# Side-chain changes in a nanobody designed against DNA polymerase beta

The target was DNA polymerase beta from Chromatiaceae, possibly a single domain of it.

Target sequence: MQPTADNTRPPFDFSKLKARWAREQAETSAESSRLRDQVSREVPPILRRYGVGRAYLFGSIAEGRAHARSDVDLLVMDVPAAIYWDLRHDLEQALGRPLDLLTQDDDPVLVGKIIARGELIDGPHP

Starting nanobody, numbered sequentially along the chain: QVQLQESGGGLVQAGGSLRLSCAASGSTSGIRIMGWYRQAPGKQREFVAISKRDKEYYAGSVKGRFTISRDNAKNTVYLQMNSLEPEDTAVYYCNVDRRSGGYWGQGTQVTVSA

In silico complex, binder last:
């Protein structure tokens, strides 16, 4: 007895799926560029007001994979504890979005990775 | 989202003590920094203390009199305030940081009478 197979189904058409992925990637790259530009414009003047050290952008914005609701991920060096909350507040107000703010006192392994891979946005090149 | 609930404020005589508490609830995984600010009437808000990793940091005006501590299992931060002075009168705000954002409490009033 021969089994019957339903071979009237068309193969899955990956062209629409590939087109959607390409649009999503372009949107993510454009959003990342817009956010990077905002960070580069708005963050350095605030850091200079506080007299703090080098700053690095990391995470999804730096890697080009940010979306509209992505956090801003910053490492700022030489931040005294006394100014941390004021600095964080002013940066969040200027950026208009959640901020993940790390300093020299965070996990040294993570800080080292950010310095090696992150995008320097203020301060002298190490 | 993180919700913060402060307690322990009140009226105390100079030289007295109070203990503030702030419990975090909601999406509390990944809280790294917990701390306290204060704001007296007509003044800018002022750093008081933070607990970050294994370190505590204090404003110079409170060092030696105030002690910050935290219970990570309860996501609660405390501020033990000893030798209170009238200049300590303020609204005290709890603040916490997660990797994805910072959160503030509504504040608790501390009033130190001469």
């Amino acid at each position: 007895m021969q089994p019957t197979a339903d071979n009237t189904r068309p193969p899955f058409d990956f062209s629409k799926l590939k087109a959607r992925w390409a649009r999503e990637q372009a949107e993510t790259s454009a959003e990342s560029s817009r956010l990077r530009d905002q960070v580069s414009r708005e963050v350095p003047p605030i850091l200079r007001r506080y007299g703090v050290g080098r700053a690095y952008l990391f995470g999804s914005i730096a890697e080009g994979r940010a979306h509209a609701r992505s956090d801003v991920d910053l490492l700022v060096m030489d931040v005294p504890a006394a100014i941390y909350w004021d600095l964080r507040h002013d940066l969040e107000q200027a950026l208009g979005r959640p901020l993940d703010l790390l300093t020299q006192d965070d996990d040294p392994v993570l800080v080292g990775k950010i310095i090696a891979r992150g995008e320097l946005i203020d301060g002298p090149h190490p | 989202q993180v919700q913060l609930q402060e307690s322990g404020g009140g009226l105390v005589q100079a030289g007295g003590s109070l203990r503030l508490s702030c419990a975090a609830s909601g999406s509390t995984s990944g809280i790294r920094i917990m701390g306290w600010y204060r704001q007296a009437p007509g003044k800018q808000r002022e750093f008081v203390a933070i607990s970050k990793r294994d370190k505590e940091y204090y404003a110079g005006s409170v060092k030696g009199r105030f002690t910050i501590s935290r219970d990570n299992a309860k996501n609660t931060v405390y501020l033990q305030m000893n030798s209170l002075e009238p200049e300590d009168t303020a609204v005290y705000y709890c603040n916490v940081d997660r990797r994805s954002g910072g959160y503030w409490g509504q504040g608790t009033q501390v009033t130190v009478s001469a």

All structures and outcomes reported here were computed rather than measured, and remain plausible but untested predictions.

## Lys52Trp

With tryptophan in place of Lys52 in the binder's CDR2, the first variant ranked worse than the starting design. The lysine had hydrogen-bonded to target Thr103, packed against Asp105 and formed a salt bridge with Asp106. The variant could not be placed reliably, suggesting that in these surroundings a bulky, neutral ring did not make up for the lost charge.

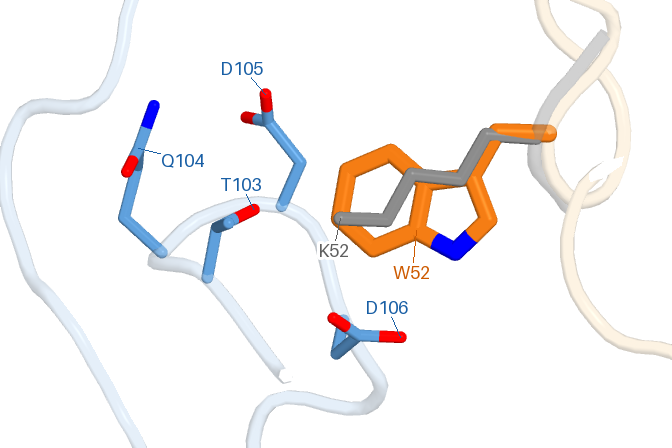
Tryptophan in place of Lys52, overlaid on the earlier pose beside target Thr103 to Asp106, with the old side chain gray, the new one orange and target residues blue. Here and below, any dashes link polar atoms that lie close in one sampled model; the text goes by what most predictions agree on, which may be fewer bonds.

## Asp97Leu

Leucine in place of Asp97, in CDR3, also ranked worse. The aspartate had lain against a target helix at Tyr84, Trp85 and Arg88, hydrogen-bonding to the tyrosine and pairing with the arginine. Leucine can make neither bond, which may explain why no dependable pose emerged in this background.

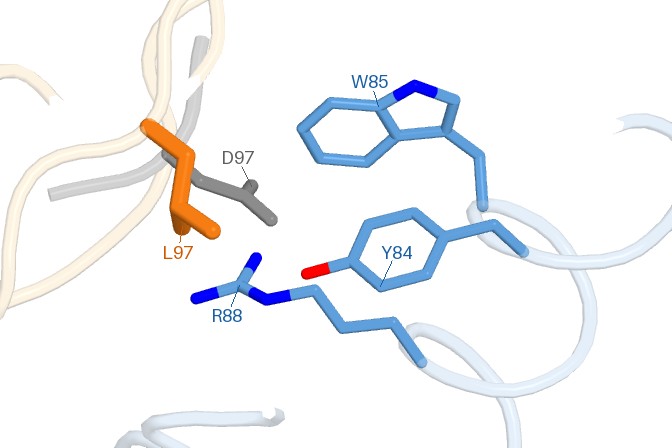
Leucine in place of Asp97, with target Tyr84, Trp85 and Arg88.

## Arg53Leu

Leucine in place of Arg53, in CDR2, left the ranking about the same and was not kept. Both side chains packed against target Asp106. The arginine had formed no salt bridge there, so its charge appeared dispensable.

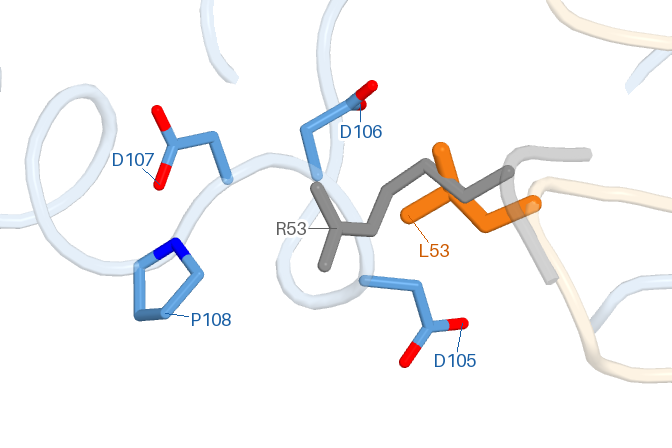
Leucine in place of Arg53, with target Asp105 to Pro108.

## Arg32Lys, Asp97Glu and Arg98Lys

A variant with lysine in place of Arg32, glutamate in place of Asp97 and lysine in place of Arg98 ranked worse, and its position on the target was uncertain. Arg32, in CDR1, had formed salt bridges with target Asp100 and Asp106, while Arg98 had only grazed target Arg88. Every charge was preserved, so side-chain length and shape probably mattered, although no single change could be blamed.

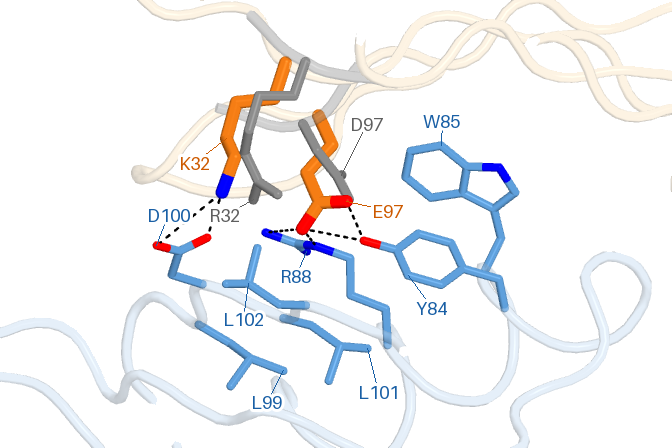
Glutamate in place of Asp97 and lysine in place of Arg32, with target Tyr84, Arg88 and Asp100.

## Arg99Asp and Ser100Lys

The ranking was essentially unchanged with aspartate in place of Arg99 and lysine in place of Ser100. Both original CDR3 residues had been marginal contacts, and the aspartate remained so. The lysine formed salt bridges with target Asp71 and Asp73, and binder Tyr37 gained a hydrogen bond to the backbone of target Ala82. These additions brought no evident benefit, and the starting sequence remained the working design.

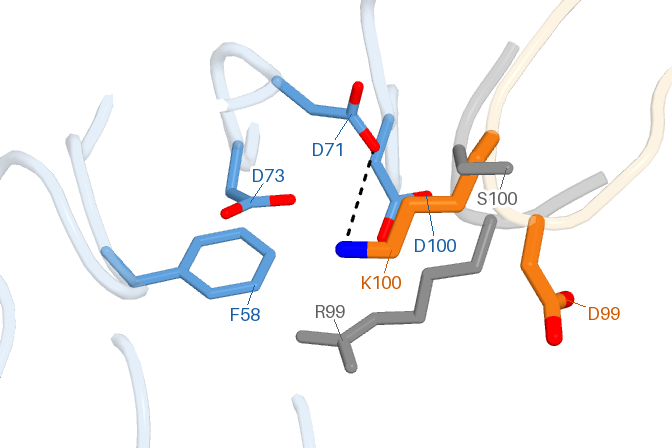
Lysine in place of Ser100 and aspartate in place of Arg99, with target Asp71, Asp73 and Asp100.

## Lys52Leu, Tyr57Leu and Gly102Asp

Combining leucine in place of Lys52, leucine in place of Tyr57 and aspartate in place of Gly102 gave a variant that ranked worse and lacked a clear pose. Tyr57 had packed on target Ala81 and hydrogen-bonded to Asp105, whereas Gly102 had no stable contact. The leucines removed two polar partners of the target's acidic loop, a plausible cause.

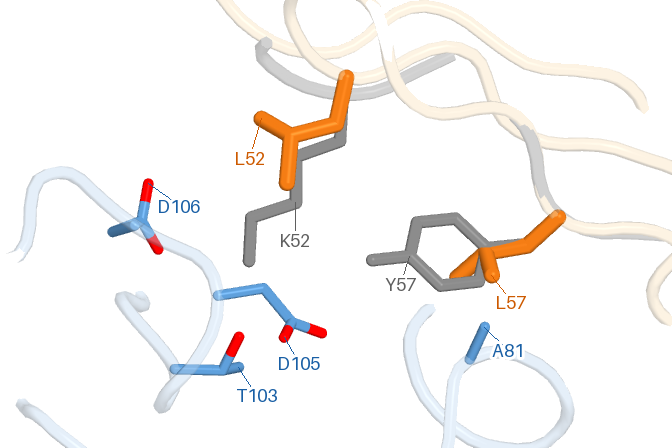
Leucines in place of Lys52 and Tyr57, overlaid on the earlier pose with target Ala81, Thr103, Asp105 and Asp106.

## Val96Leu and Ser100Asp

With leucine in place of Val96 and aspartate in place of Ser100, the binder ranked worse and could not be positioned with confidence. Val96 had only brushed target Trp85, and Ser100 target Asp71 and Pro98. Such light contacts explained little, though the new aspartate may have been repelled by Asp71.

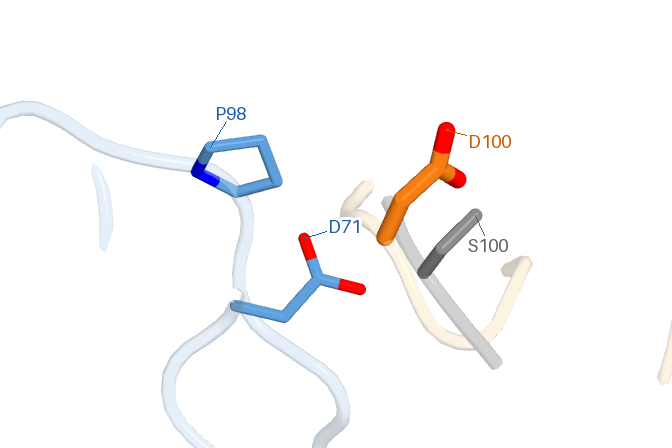
Aspartate in place of Ser100, overlaid on the earlier pose with target Asp71 and Pro98.

## Arg32Asn, Arg99Tyr and Gly101Tyr

Asparagine in place of Arg32, together with tyrosines in place of Arg99 and Gly101, ranked worse. No reliable complex was predicted. Asparagine could not reproduce the salt bridges of Arg32, and the tyrosines may have crowded CDR3, where Gly101 had skimmed target Arg88, Glu92 and Leu99.

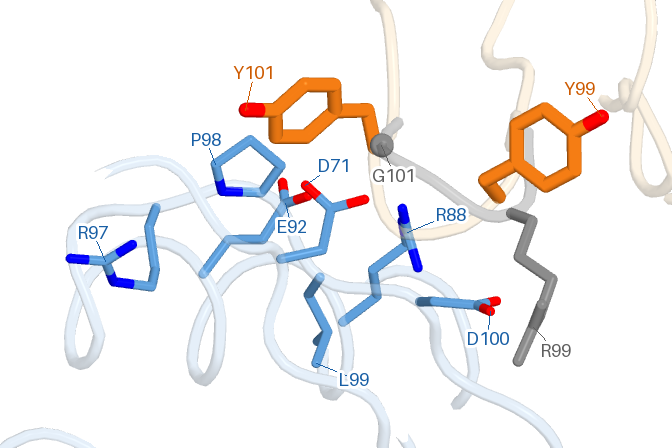
Tyrosines in place of Gly101 and Arg99, overlaid on the earlier pose with target Arg88, Glu92, Leu99 and Asp100.

## Lys52His and Asp97Glu

The variant carrying histidine in place of Lys52 and glutamate in place of Asp97 ranked worse, again without a settled pose. It altered the binder's salt-bridge partners for both target Asp106 and Arg88. Histidine is mostly neutral and glutamate is longer than aspartate, but their effects could not be separated.

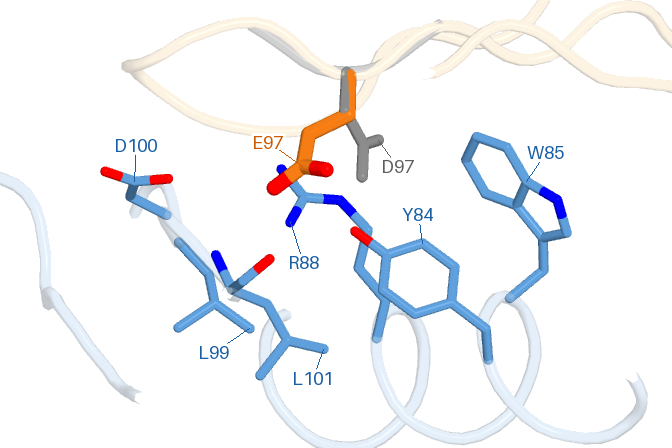
Glutamate in place of Asp97, overlaid on the earlier pose with target Tyr84, Trp85 and Arg88.

## Gly101Ser

Serine in place of Gly101 ranked better and was carried into the working design. Of the glycine's faint contacts, the serine kept only that with target Arg88. Elsewhere, binder Ile50 came to pack on target Ala81, and binder Arg32 lost its salt bridge to target Asp100. The contacts did not readily explain the gain; serine may have steadied CDR3 by limiting backbone freedom.

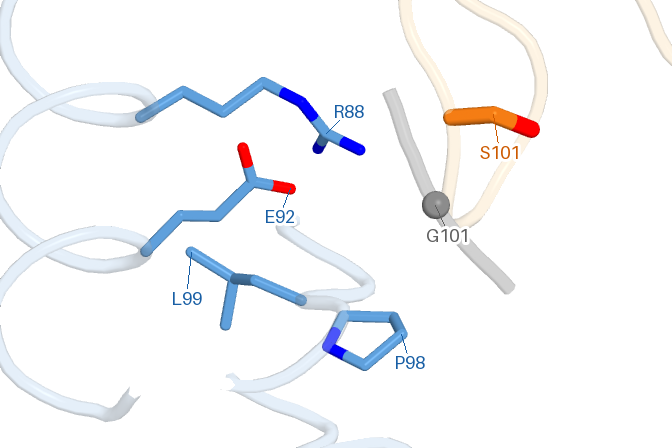
Serine in place of Gly101, with target Arg88, Glu92, Pro98 and Leu99.

## Ile33Arg, Arg53Val and Asp97Glu

With arginine in place of Ile33, valine in place of Arg53 and glutamate in place of Asp97, the variant ranked far worse than the working design and had no trustworthy pose. Ile33, in CDR1, had packed on target Tyr84, and Arg53 on Asp106 and Asp107. Since position 53 had tolerated leucine, the likelier causes were the long, charged arginine at a hydrophobic contact and the glutamate.

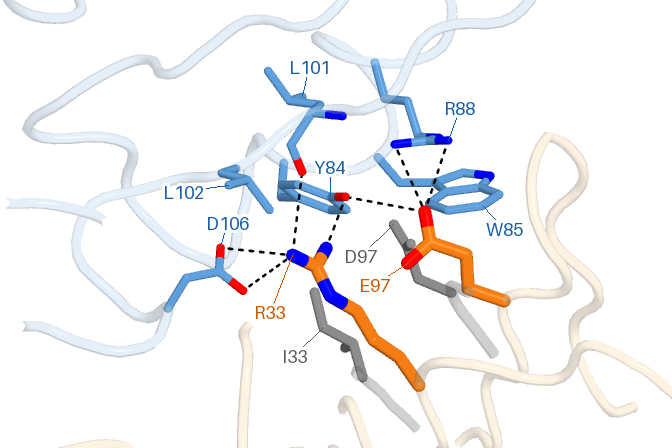
Glutamate in place of Asp97 and arginine in place of Ile33, with target Tyr84, Trp85 and Arg88.

## Arg53Glu, Arg99Tyr and Ser101Ala

Glutamate in place of Arg53, tyrosine in place of Arg99 and alanine in place of Ser101 together ranked far worse, leaving the pose unresolved. In the working design, Arg99 had formed a salt bridge with target Asp100, which tyrosine could not do. The glutamate also brought negative charge toward target Asp106 and Asp107, and the recently adopted serine was lost. Any of these could have contributed.

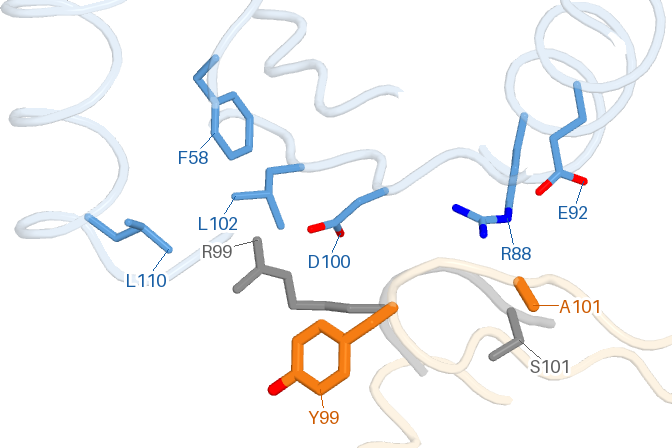
Tyrosine in place of Arg99 and alanine in place of Ser101, with target Arg88, Glu92 and Asp100.

## Lys52His, Arg53Tyr and Tyr57His

A variant with histidine in place of Lys52, tyrosine in place of Arg53 and histidine in place of Tyr57 ranked better and became the working design. His52 gave up the lysine's bond to target Thr103 and hydrogen-bonded to Asp106 instead of forming a salt bridge. Tyr53 extended its packing to target Pro108, while His57 preserved the contacts with Ala81 and Asp105. Binder Lys55 also settled against target Asp105. Taken together, the changes suggested that this acidic loop could accept polar rings as well as positive charges.

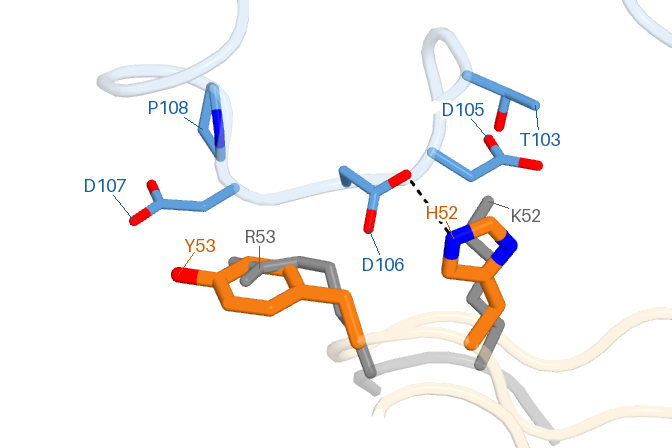
Tyrosine in place of Arg53 and histidine in place of Lys52, with target Thr103 and Asp105 to Pro108.

## Ile50Leu and Asp97Leu

Leucines in place of Ile50 and Asp97 ranked better, and both were kept. Leu50 still packed on target Ala81. Leu97 forfeited the aspartate's polar bonds but lay against target Tyr84 and Trp85, aromatic rings well suited to a hydrophobic partner. Binder Arg32 regained its salt bridge to target Asp100 while losing a hydrogen bond to Tyr84. Binder Ser100 now packed on target Asp100 and made a backbone hydrogen bond to Arg88. Because Leu97 alone had ranked worse in the starting design, its value apparently depended on Leu50 or the intervening changes.

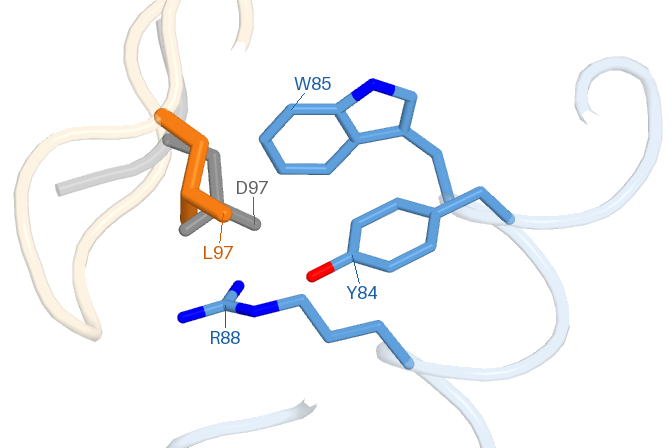
Leucine in place of Asp97, with target Tyr84, Trp85 and Arg88.

## Ile33Phe, His52Val and Leu97Val

With phenylalanine in place of Ile33 and valines in place of His52 and Leu97, the binder ranked far worse and found no convincing pose. Val52 could not hydrogen-bond to target Asp106. Phe33 may have been too large beside target Tyr84, and Val97 too short to cover that ring and Trp85. Hydrophobic character alone seemed insufficient.

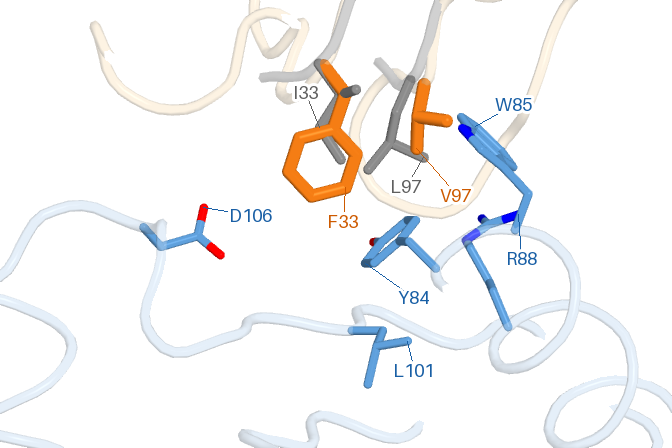
Valine in place of Leu97 and phenylalanine in place of Ile33, overlaid on the earlier pose with target Tyr84 and Trp85.

## His52Trp, Tyr53Gly and Glu56Leu

Tryptophan in place of His52, glycine in place of Tyr53 and leucine in place of Glu56 ranked better, and all three entered the working design. Trp52 kept the histidine's contacts, including the hydrogen bond to target Asp106, and added packing on Tyr84 and Thr103. Gly53 lost the tyrosine's contacts, and position 56 had no lasting contact before or after.

Binder Lys55 gained a salt bridge to target Asp105 and a hydrogen bond to the backbone of Gln104. Binder Asn95 gained a hydrogen bond to target Trp85, and Ser100 lost one to target Asp71. Tryptophan had ranked worse beside Arg53 in the first variant, so the glycine may have made room for it, though other positions also differed.

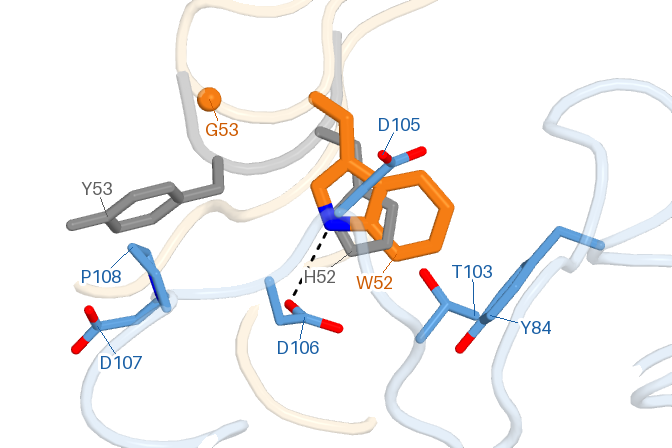
Tryptophan in place of His52 and glycine in place of Tyr53, with target Tyr84, Thr103 and Asp105 to Pro108.

## Leu50Pro, Ser101Thr and Gly102Pro

Proline in place of Leu50, threonine in place of Ser101 and proline in place of Gly102 produced a variant that ranked far worse. Pro102 packed on target Trp85, but the pose shifted. Pro50 scarcely reached target Ala81, Thr101 made no steady contact, and binder Trp52 lost its packing on target Thr103 and its bond to Asp106. The rigid prolines may have distorted the backbone.

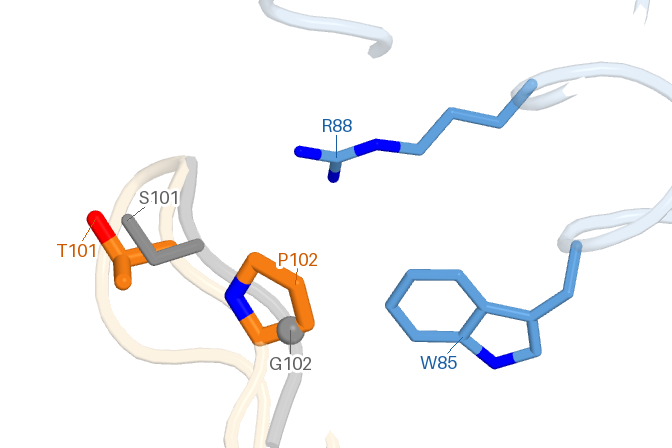
Proline in place of Gly102 and threonine in place of Ser101, with target Trp85 and Arg88.

## The final design and the target's preferences

The best design overall carried Leu50, Trp52, Gly53, Leu56, His57, Leu97 and Ser101. It ranked far better than the start, with a confidently predicted interface.

Final sequence: QVQLQESGGGLVQAGGSLRLSCAASGSTSGIRIMGWYRQAPGKQREFVALSWGDKLHYAGSVKGRFTISRDNAKNTVYLQMNSLEPEDTAVYYCNVLRRSSGYWGQGTQVTVSA

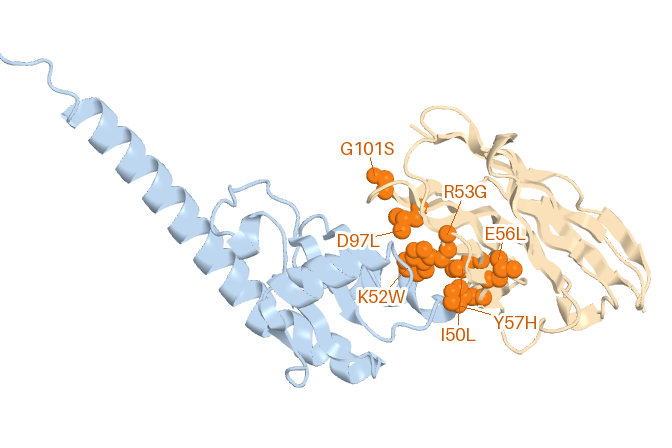
The whole final complex, with the target pale blue, the binder pale orange and side chains that differ from the start as orange spheres.

The predictions favored hydrophobic cover for the target helix. Binder Phe47 and Leu50 met target Ala82 and Ala81, while binder Ile33, Tyr37, Leu97 and Trp104 packed around target Tyr84 and Trp85, supported by a hydrogen bond from binder Asn95.

Along the target's acidic strand and loop, they favored positive charges and hydrogen-bond donors. Binder Arg32 paired with target Asp100 and Asp106, binder Lys55 and His57 engaged Asp105, and binder Trp52 linked the loop to the helix. Position 53 was permissive, and small serines suited binder positions 100 and 101 near target Arg88.

The predictions disfavored variants with aliphatic residues at binder position 52, glutamate at 97, prolines at 50 and 102, or replacements for Arg32 or Ile33, although these were only tested in combinations. Trp52 and Leu97 were favored only alongside other changes, so each is best judged together with its neighbors.